# Designing a two-helix binder against FliJ

The target is the flagellar FliJ protein from Thioalkalivibrio sp., a part of the machinery that exports flagellar components. The binder is a 64-residue miniprotein that laid two helices across the target's own helices and a neighbouring loop. Every structure and every outcome below is computed: the changes in binding are predictions, and none was measured at the bench.

Target sequence: MTRSKRMQPVARVAENRQQDAARTLGERQRALEEQLRRLEQLTEYRGDYASRFEDGAEWIGLNVRDYRLFLSRLNEAIEEQAARVERARAELEKSHGRWTECRVRQDAVGKAMDRFEEEERLEEKRRDQAENDEFGQRGGPPRR

Starting design: MEAIRFFRRLFKFFSHFYRESLEEEKSGPHDESSDSSPPSPFSDIFESLLAILIRMIRRALKRR

Here is the predicted structure of the unmutated complex.
Amino acid sequence: MTRSKRMQPVARVAENRQQDAARTLGERQRALEEQLRRLEQLTEYRGDYASRFEDGAEWIGLNVRDYRLFLSRLNEAIEEQAARVERARAELEKSHGRWTECRVRQDAVGKAMDRFEEEERLEEKRRDQAENDEFGQRGGPPRR
Amino acid sequence: MEAIRFFRRLFKFFSHFYRESLEEEKSGPHDESSDSSPPSPFSDIFESLLAILIRMIRRALKRR
Repeated sequence: MTRSKRMQPVARVAENRQQDAARTLGERQRALEEQLRRLEQLTEYRGDYASRFEDGAEWIGLNVRDYRLFLSRLNEAIEEQAARVERARAELEKSHGRWTECRVRQDAVGKAMDRFEEEERLEEKRRDQAENDEFGQRGGPPRR
Repeated sequence: MEAIRFFRRLFKFFSHFYRESLEEEKSGPHDESSDSSPPSPFSDIFESLLAILIRMIRRALKRR
């Protein structure tokens, strides 16, 4: 069994790890996008809620205490959702670093296999040439 | 009229948002012990938001 053939299981493991890292990276990207969308929804509803109060306080109810309390709680929800966005960003960054490490390792394994295959190809050529030269020398007398 | 319709729209949105937030927290892969875990800040916040919305809707209906 050649050296390049013995490396095939190592290359398969490196490829599998890269695929797993890529899948995780995609999952973290989608998670961040979802948290950003939820933050946008809360912020839009806060804006709509506040502008309706400013345009006509008498139609939205006359209890200013409930309005102010609701807005205060809504601001708390927005702050917590913003913190969730930041945690999702941190997870995405961590996954990107892992993905980069796996890609570098996969590339290194592939380059090593390429070198082994080329060395083995050259050894076969050298061996074949030596056999041809040996037949020529056997058919003729030694030069000296 | 319009106020009641707006508050009902908010109530639907926040009820859905709260439900999604709870499901997201529970789906964590290493949530082994729920009894010793502190409550989520979202549960207190959203329960308060929904309670205030219900109160505002009831007031708007009584004024008619």

The covered surface was mixed. Target residues L42, Y45, F70 and L74 offered greasy and aromatic contacts, W59 sat in a loop at one end, and charged residues such as R38, D66, R73, E80 and R84 lay among them. The starting design met the greasy part with many phenylalanines, F6, F13, F14 and F17 among them, and the charged part with glutamates and arginines. Each design below was built on the running best, which at first was this starting design.

## 1. F6K, F42Q, I45Y

Tried F6K, F42Q and I45Y together; binding to the target dropped sharply, per model, and the running best stayed as it was. Binder F6 had packed on target D48, Y49, R52 and W59, F42 on A77, E80, Q81 and R84, and I45 on E76 and A77. The variant had no reliable predicted placement, so its new contacts are unknown. Two of the mutations swapped greasy side chains for polar ones, which may have weakened the packing.

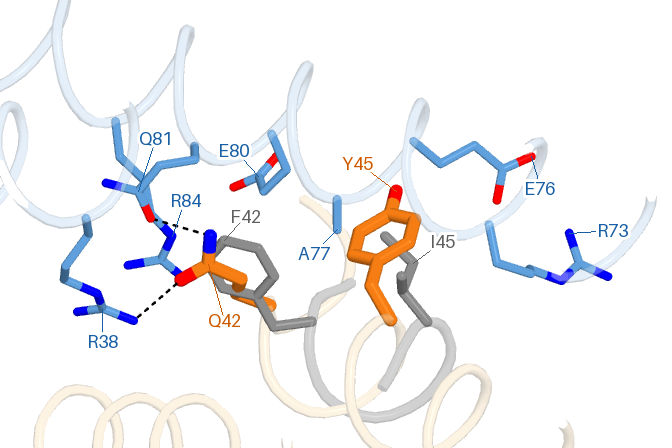
Close-up of F42Q and I45Y, with the old side chains in gray, the new ones in orange and target residues including A77, E80, Q81 and R84 in blue. Each close-up shows one of several predicted models, with close polar atoms joined by dashes; the discussion ignores those that don't recur across predictions.

## 2. R9W, E20N, I52V

The combination of R9W, E20N and I52V seemed to diminish predicted affinity by a large margin, and it was set aside. Binder R9 had sat near target R52, a like charge; E20 had formed a salt bridge with R38; I52 had packed on D66, L69 and F70. No dependable pose came out for the variant. Asparagine carries no charge, so the loss of the E20 salt bridge was a plausible cost, though not a proven one.

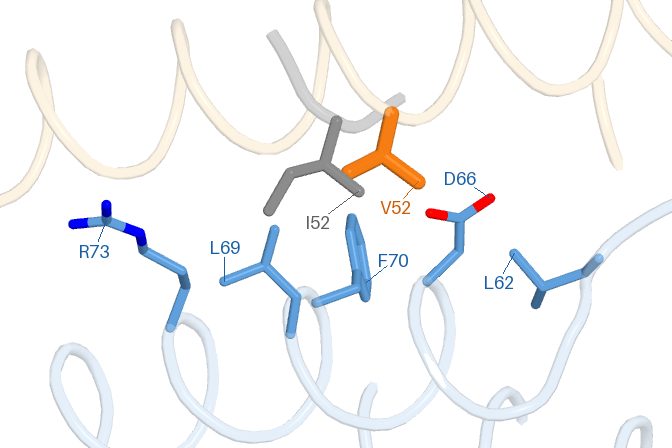
Close-up of I52V, with target residues L62, D66, L69, F70 and R73.

## 3. F6D, F14Y, I52M

With F6D, F14Y and I52M in the binder, the complex with the target was predicted to be far less stable, and the running best did not change. F6 had packed beside target D48, and F14 on L42, F70 and L74; I52 had its contacts with D66, L69 and F70. Again the model could not place the variant with confidence. An aspartate at position 6 would probably be unwelcome near D48, since both are negative.

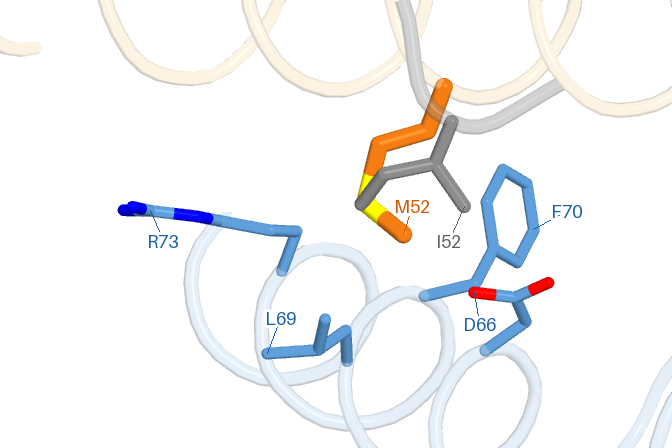
Close-up of I52M, with target residues D66, L69, F70 and R73.

## 4. R9W, E20W, I52N

Benchmarked against the running best, the R9W, E20W, I52N variant ranked far lower for predicted binding and was not kept. This time the contacts could be read. W9 packed on target Y45 and D48, and W20 on R38, Q41 and L42, but the salt bridge from E20 to R38 was gone. N52 kept L69 and F70 and lost D66, while binder F14 let go of L42 and L74. New contacts did not make up for the old, perhaps because the greasy core had thinned.

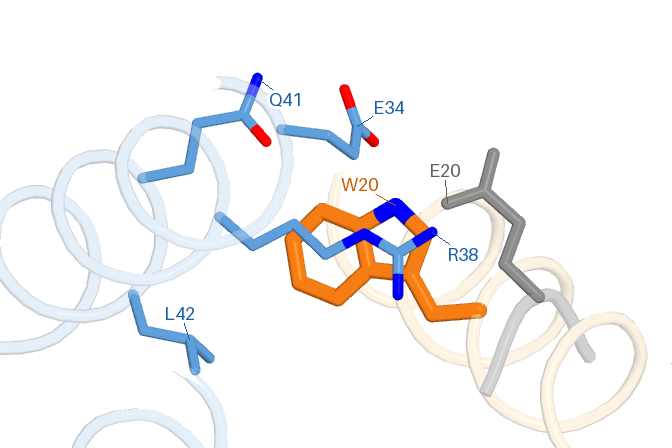
Close-up of E20W, with target residues E34, R38, Q41 and L42.

## 5. F6W, F7A, F14Y, R63I

The complex formed by the target and the binder bearing F6W, F7A, F14Y and R63I was likely much looser than with the running best, according to the model, so the running best stood. F7 had packed on target I60, and R63 had only grazed L62; F6 and F14 held the contacts already described. The variant's pose was not trustworthy. Alanine is much smaller than phenylalanine, so F7A may have left a gap, but four mutations came together and none can be singled out.

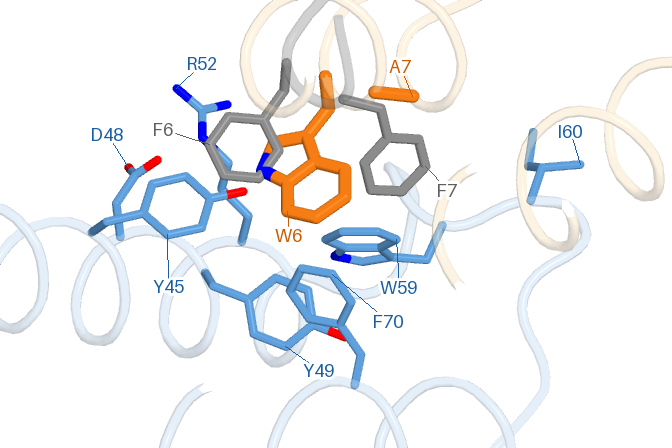
Close-up of F6W and F7A, with target residues Y45, D48, Y49, R52, W59, I60 and F70.

## 6. F6L, F17Y, E24Q, R55N

Tried F6L, F17Y, E24Q and R55N; binding to the target fell steeply, per model, and the design was dropped. L6 kept target D48 and Y49 but lost R52 and W59. Y17 held R38, lost L42 and picked up Q81, with a hydrogen bond, and R84. Q24 and N55 had no lasting contact, where E24 had bridged R38 and R84 and R55 had bridged D66. The whole binder also shifted. Removing two charged side chains that had opposite charges to pair with is a likely part of the cost.

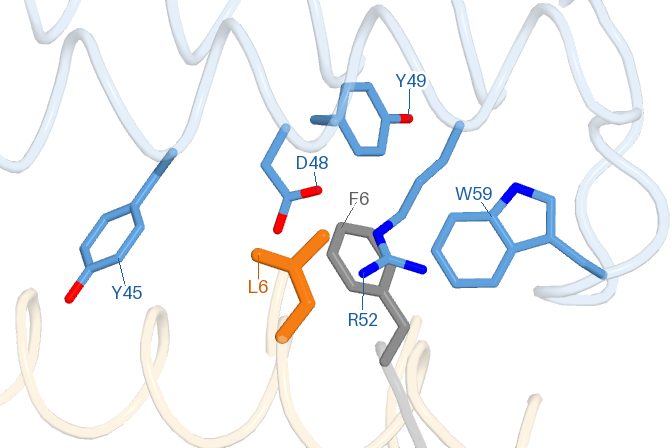
Close-up of F6L, with target residues Y45, D48, Y49, R52 and W59.

## 7. F14V, P41K, F42L, R59A

The set F14V, P41K, F42L and R59A seemed to leave predicted affinity about intact, and with no gain the running best was retained. V14 lost its steady contacts with the target, and A59 lost both the packing on N63 and the salt bridge with D66. K41 still packed on E80, and L42 of the binder kept A77, E80 and R84. The contacts do not show what offset the losses; leucine, still greasy, may simply have suited position 42.

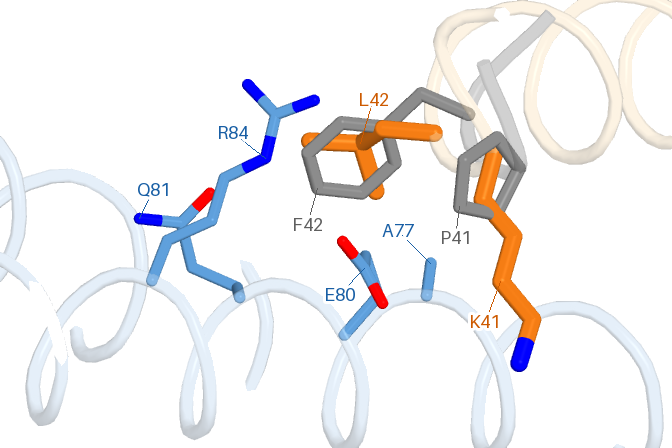
Close-up of F42L and P41K, with target residues A77, E80, Q81 and R84.

## 8. F7Y, F13M, F42Y

With F7Y, F13M and F42Y in place, the complex was predicted to be about as stable as before, so the running best was unchanged. Y7 packed on target W59 instead of I60, M13 kept Y45 but lost Q41 and L42, and Y42 gave up A77 while adding a hydrogen bond to Q81. Tyrosine keeps an aromatic ring, which may be why positions 7 and 42 coped.

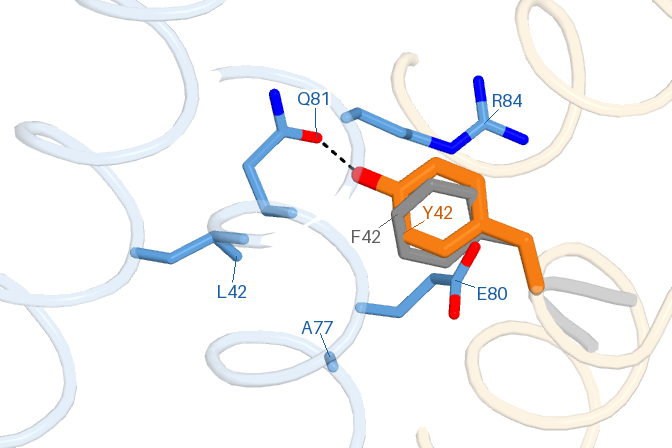
Close-up of F42Y, with target residues L42, A77, E80, Q81 and R84.

## 9. S21D, F42Q, I52R

Benchmarked against the running best, the S21D, F42Q, I52R variant ranked far lower for predicted binding, and it was discarded. S21 had been only marginally near target R38 and R84, whereas F42 and I52 had packed firmly, the latter on D66, L69 and F70. The model offered no secure pose. Putting polar or charged groups where two greasy side chains had been was probably costly.

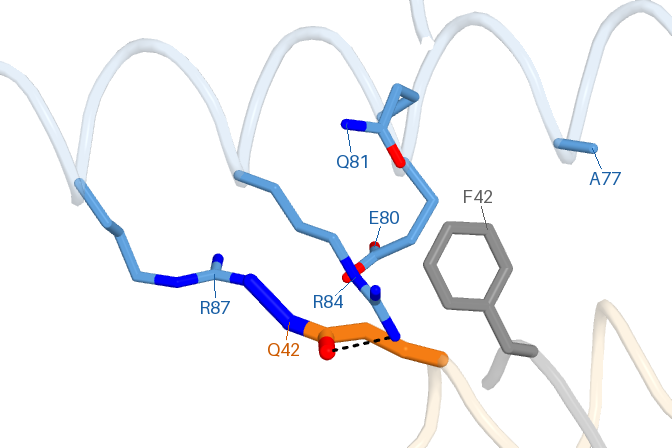
Close-up of F42Q, with target residues A77, E80, Q81, R84 and R87.

## 10. A3M, F13K, F17L

The complex formed by the target and the binder bearing A3M, F13K and F17L was likely tighter than with the running best, per model, and this design became the new running best. M3 kept target W59 but not I60. K13 kept Y45 and lost Q41 and L42. L17 held R38 and L42 and added Y45, which F14 also reached, while L10 lost Y45 and F70. Leucine at 17 stayed greasy with a smaller side chain, which may have fitted well, but the three mutations were not separated.

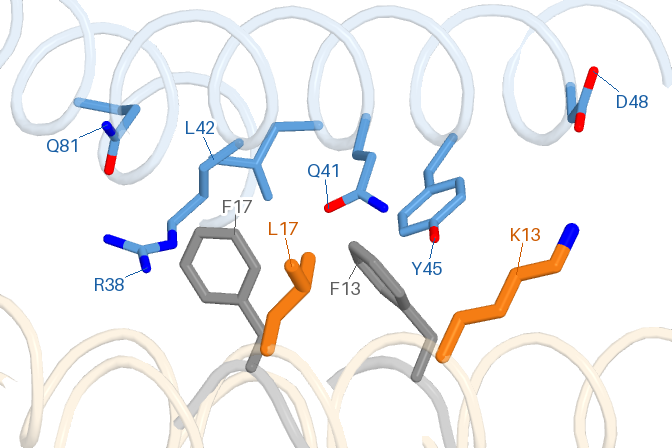
Close-up of F17L and F13K, with target residues R38, Q41, L42, Y45, D48 and Q81.

## 11. F14V, P41K, F42L, S48E

Tried F14V, P41K, F42L and S48E on the new background; binding to the target rose, per model, and the design was carried forward as the running best. V14 again lost its steady contacts, K41 came only loosely near target E80, and the binder's L42 held A77, E80 and R84. E48 replaced a serine's hydrogen bond to R73 with a salt bridge. L10 regained Y45 and F70, and E20 added a bridge to R37. The negative charge facing R73 is a reasonable explanation, though not an isolated one.

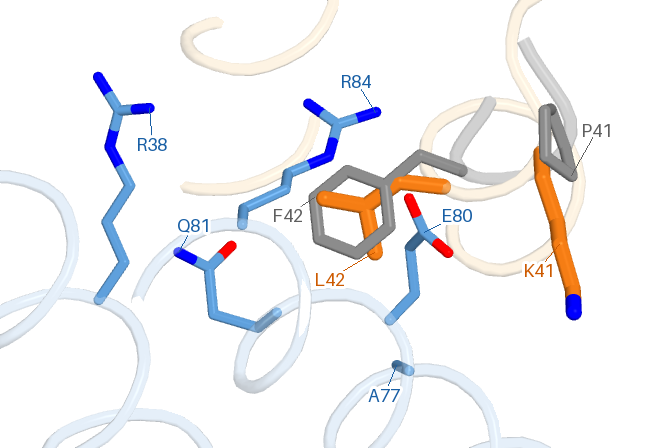
Close-up of F42L and P41K, with target residues R38, A77, E80, Q81 and R84.

## 12. I45Y, L49W, I52V, L53Y

The group I45Y, L49W, I52V and L53Y seemed to diminish predicted affinity severely, and the running best held. These four second-helix residues had packed along target D66, L69, F70, R73, L74, E76 and A77. No reliable pose was found. Three of the new side chains were bulky aromatics, which may have been too large for a closely packed stretch.

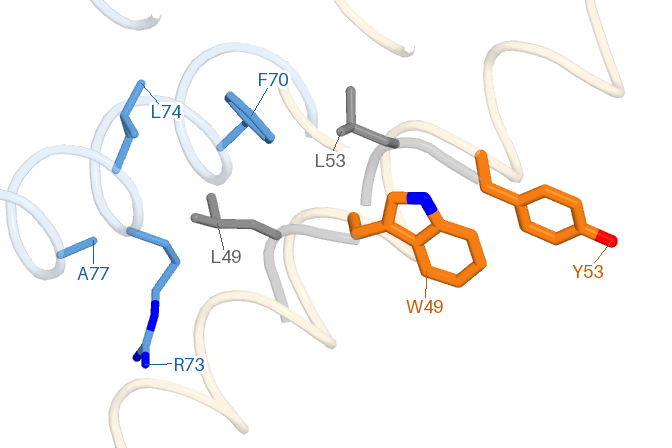
Close-up of L49W and L53Y, with the variant laid onto the earlier design's pose and target residues F70, R73, L74 and A77.

## 13. L10V, E24N, I52M

With L10V, E24N and I52M, the complex was predicted to be far less stable, and the running best was kept. V10 hardly reached target F70 and lost Y45. N24 made only faint contact with Q35, R38 and R84, where E24 had a hydrogen bond and two salt bridges. M52 exchanged D66 for R73, and R55 lost its bridge to D66. Shorter or uncharged replacements probably reached too little.

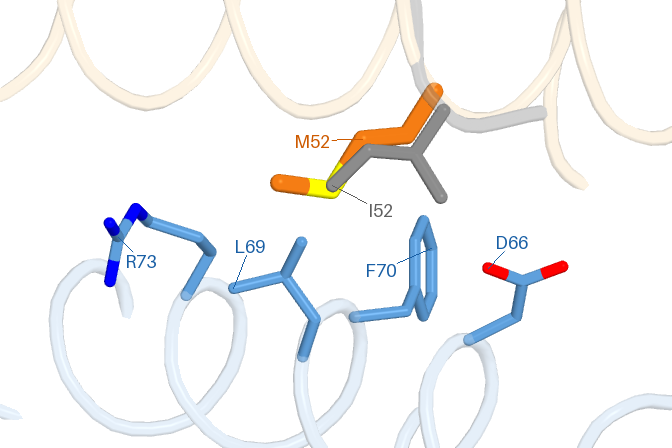
Close-up of I52M, with target residues D66, L69, F70 and R73.

## 14. M3L, L49W, R59N

Benchmarked against the running best, the M3L, L49W, R59N variant ranked far lower for predicted binding and went no further. L3 kept target W59 and added E58. W49 kept F70 and L74, gained L42 and lost R73. N59 was left with a weak approach to D66 in place of a salt bridge. The contacts explain only part of so large a drop; the uncharged asparagine may have contributed.

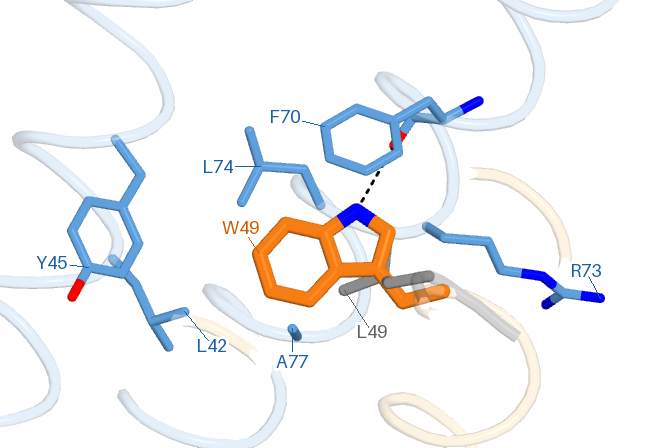
Close-up of L49W, with target residues L42, Y45, F70, R73, L74 and A77.

## 15. E2D, F6P, I45A

The complex formed by the target and the binder bearing E2D, F6P and I45A was likely far looser than with the running best, per model, so nothing was carried over. D2 no longer sat near target E58, a like charge. P6 kept only R52, losing D48 and Y49, and A45 kept only A77, losing R73 and E76. Both greasy positions had been cut down in size, a probable reason for the loss.

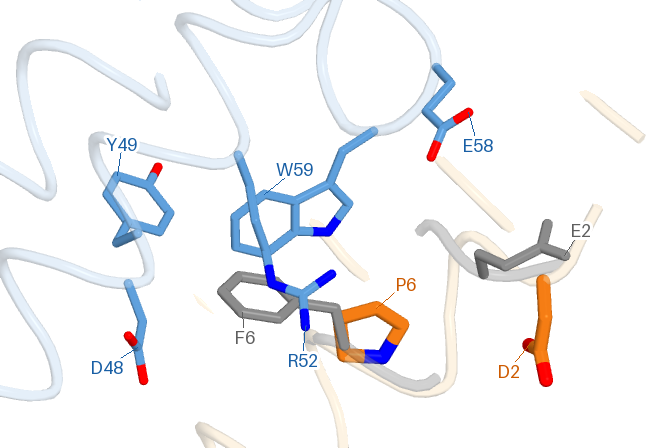
Close-up of F6P and E2D, with target residues D48, Y49, R52, E58 and W59.

## 16. K13R, L17Y, R59Y

Tried K13R, L17Y and R59Y; binding to the target dropped, per model, though less drastically than in many designs above, and the running best remained. R13 kept target Y45 and added a hydrogen bond to it. Y17 kept its contacts and gained Q41. Y59 packed on L62 and N63 but lost the salt bridge with D66, and E20 lost its bridge to R37. Fewer opposite-charge pairs may have outweighed the added contacts.

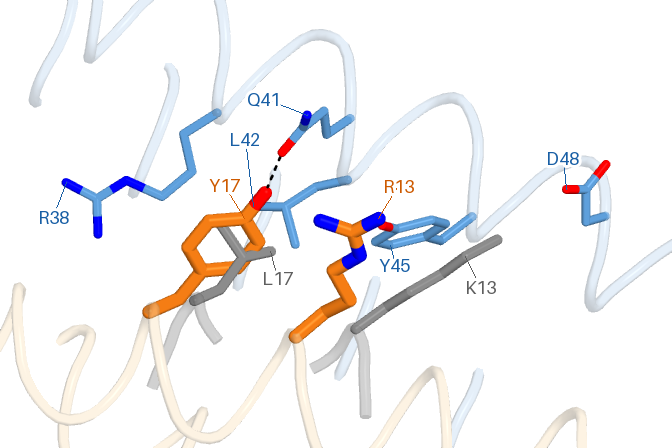
Close-up of L17Y and K13R, with target residues R38, Q41, L42, Y45 and D48.

## The best design and its lessons

The overall best was the design from section 11, predicted to bind far better than the start. It carried A3M, F13K, F14V, F17L, P41K, F42L and S48E.

Final design: MEMIRFFRRLFKKVSHLYRESLEEEKSGPHDESSDSSPPSKLSDIFEELLAILIRMIRRALKRR

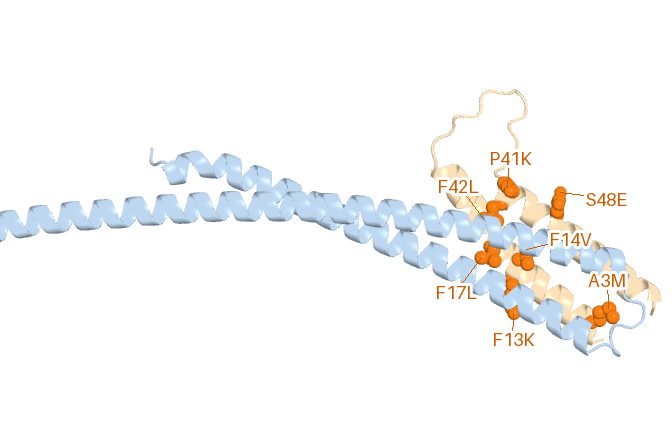
The whole final complex, with the target in pale blue, the binder in pale orange and the side chains that differ from the start as orange spheres.

The predictions favor a greasy spine on the binder's second helix. I45, L49, I52 and L53 packed along target F70, L74, A77 and their neighbours, and every design that altered any of them fell far behind, even with conservative changes such as I52V. Those changes always came in company, so the blame is shared. On the first helix, F6 followed the same pattern: lysine, aspartate, tryptophan, leucine and proline all appeared in designs that did much worse.

Position 42 called for a side chain with greasy or aromatic character. Leucine and tyrosine appeared in designs that held or improved, glutamine only in ones that fell far behind. Position 17 seemed to prefer leucine, since both designs with tyrosine there lost ground. Position 14 tolerated valine, while tyrosine appeared only in poor designs.

Charge needed matching. The predictions favor keeping E20 and E24 opposite target R38 and its arginine neighbours, keeping R55 opposite D66, and placing a glutamate at 48 to meet R73. R59 is less certain: alanine was tolerated in one design, while asparagine and tyrosine came with losses. What to avoid, on this evidence, is polar side chains in the greasy spine, extra bulk at 45 and 49, and the removal of well-paired charges.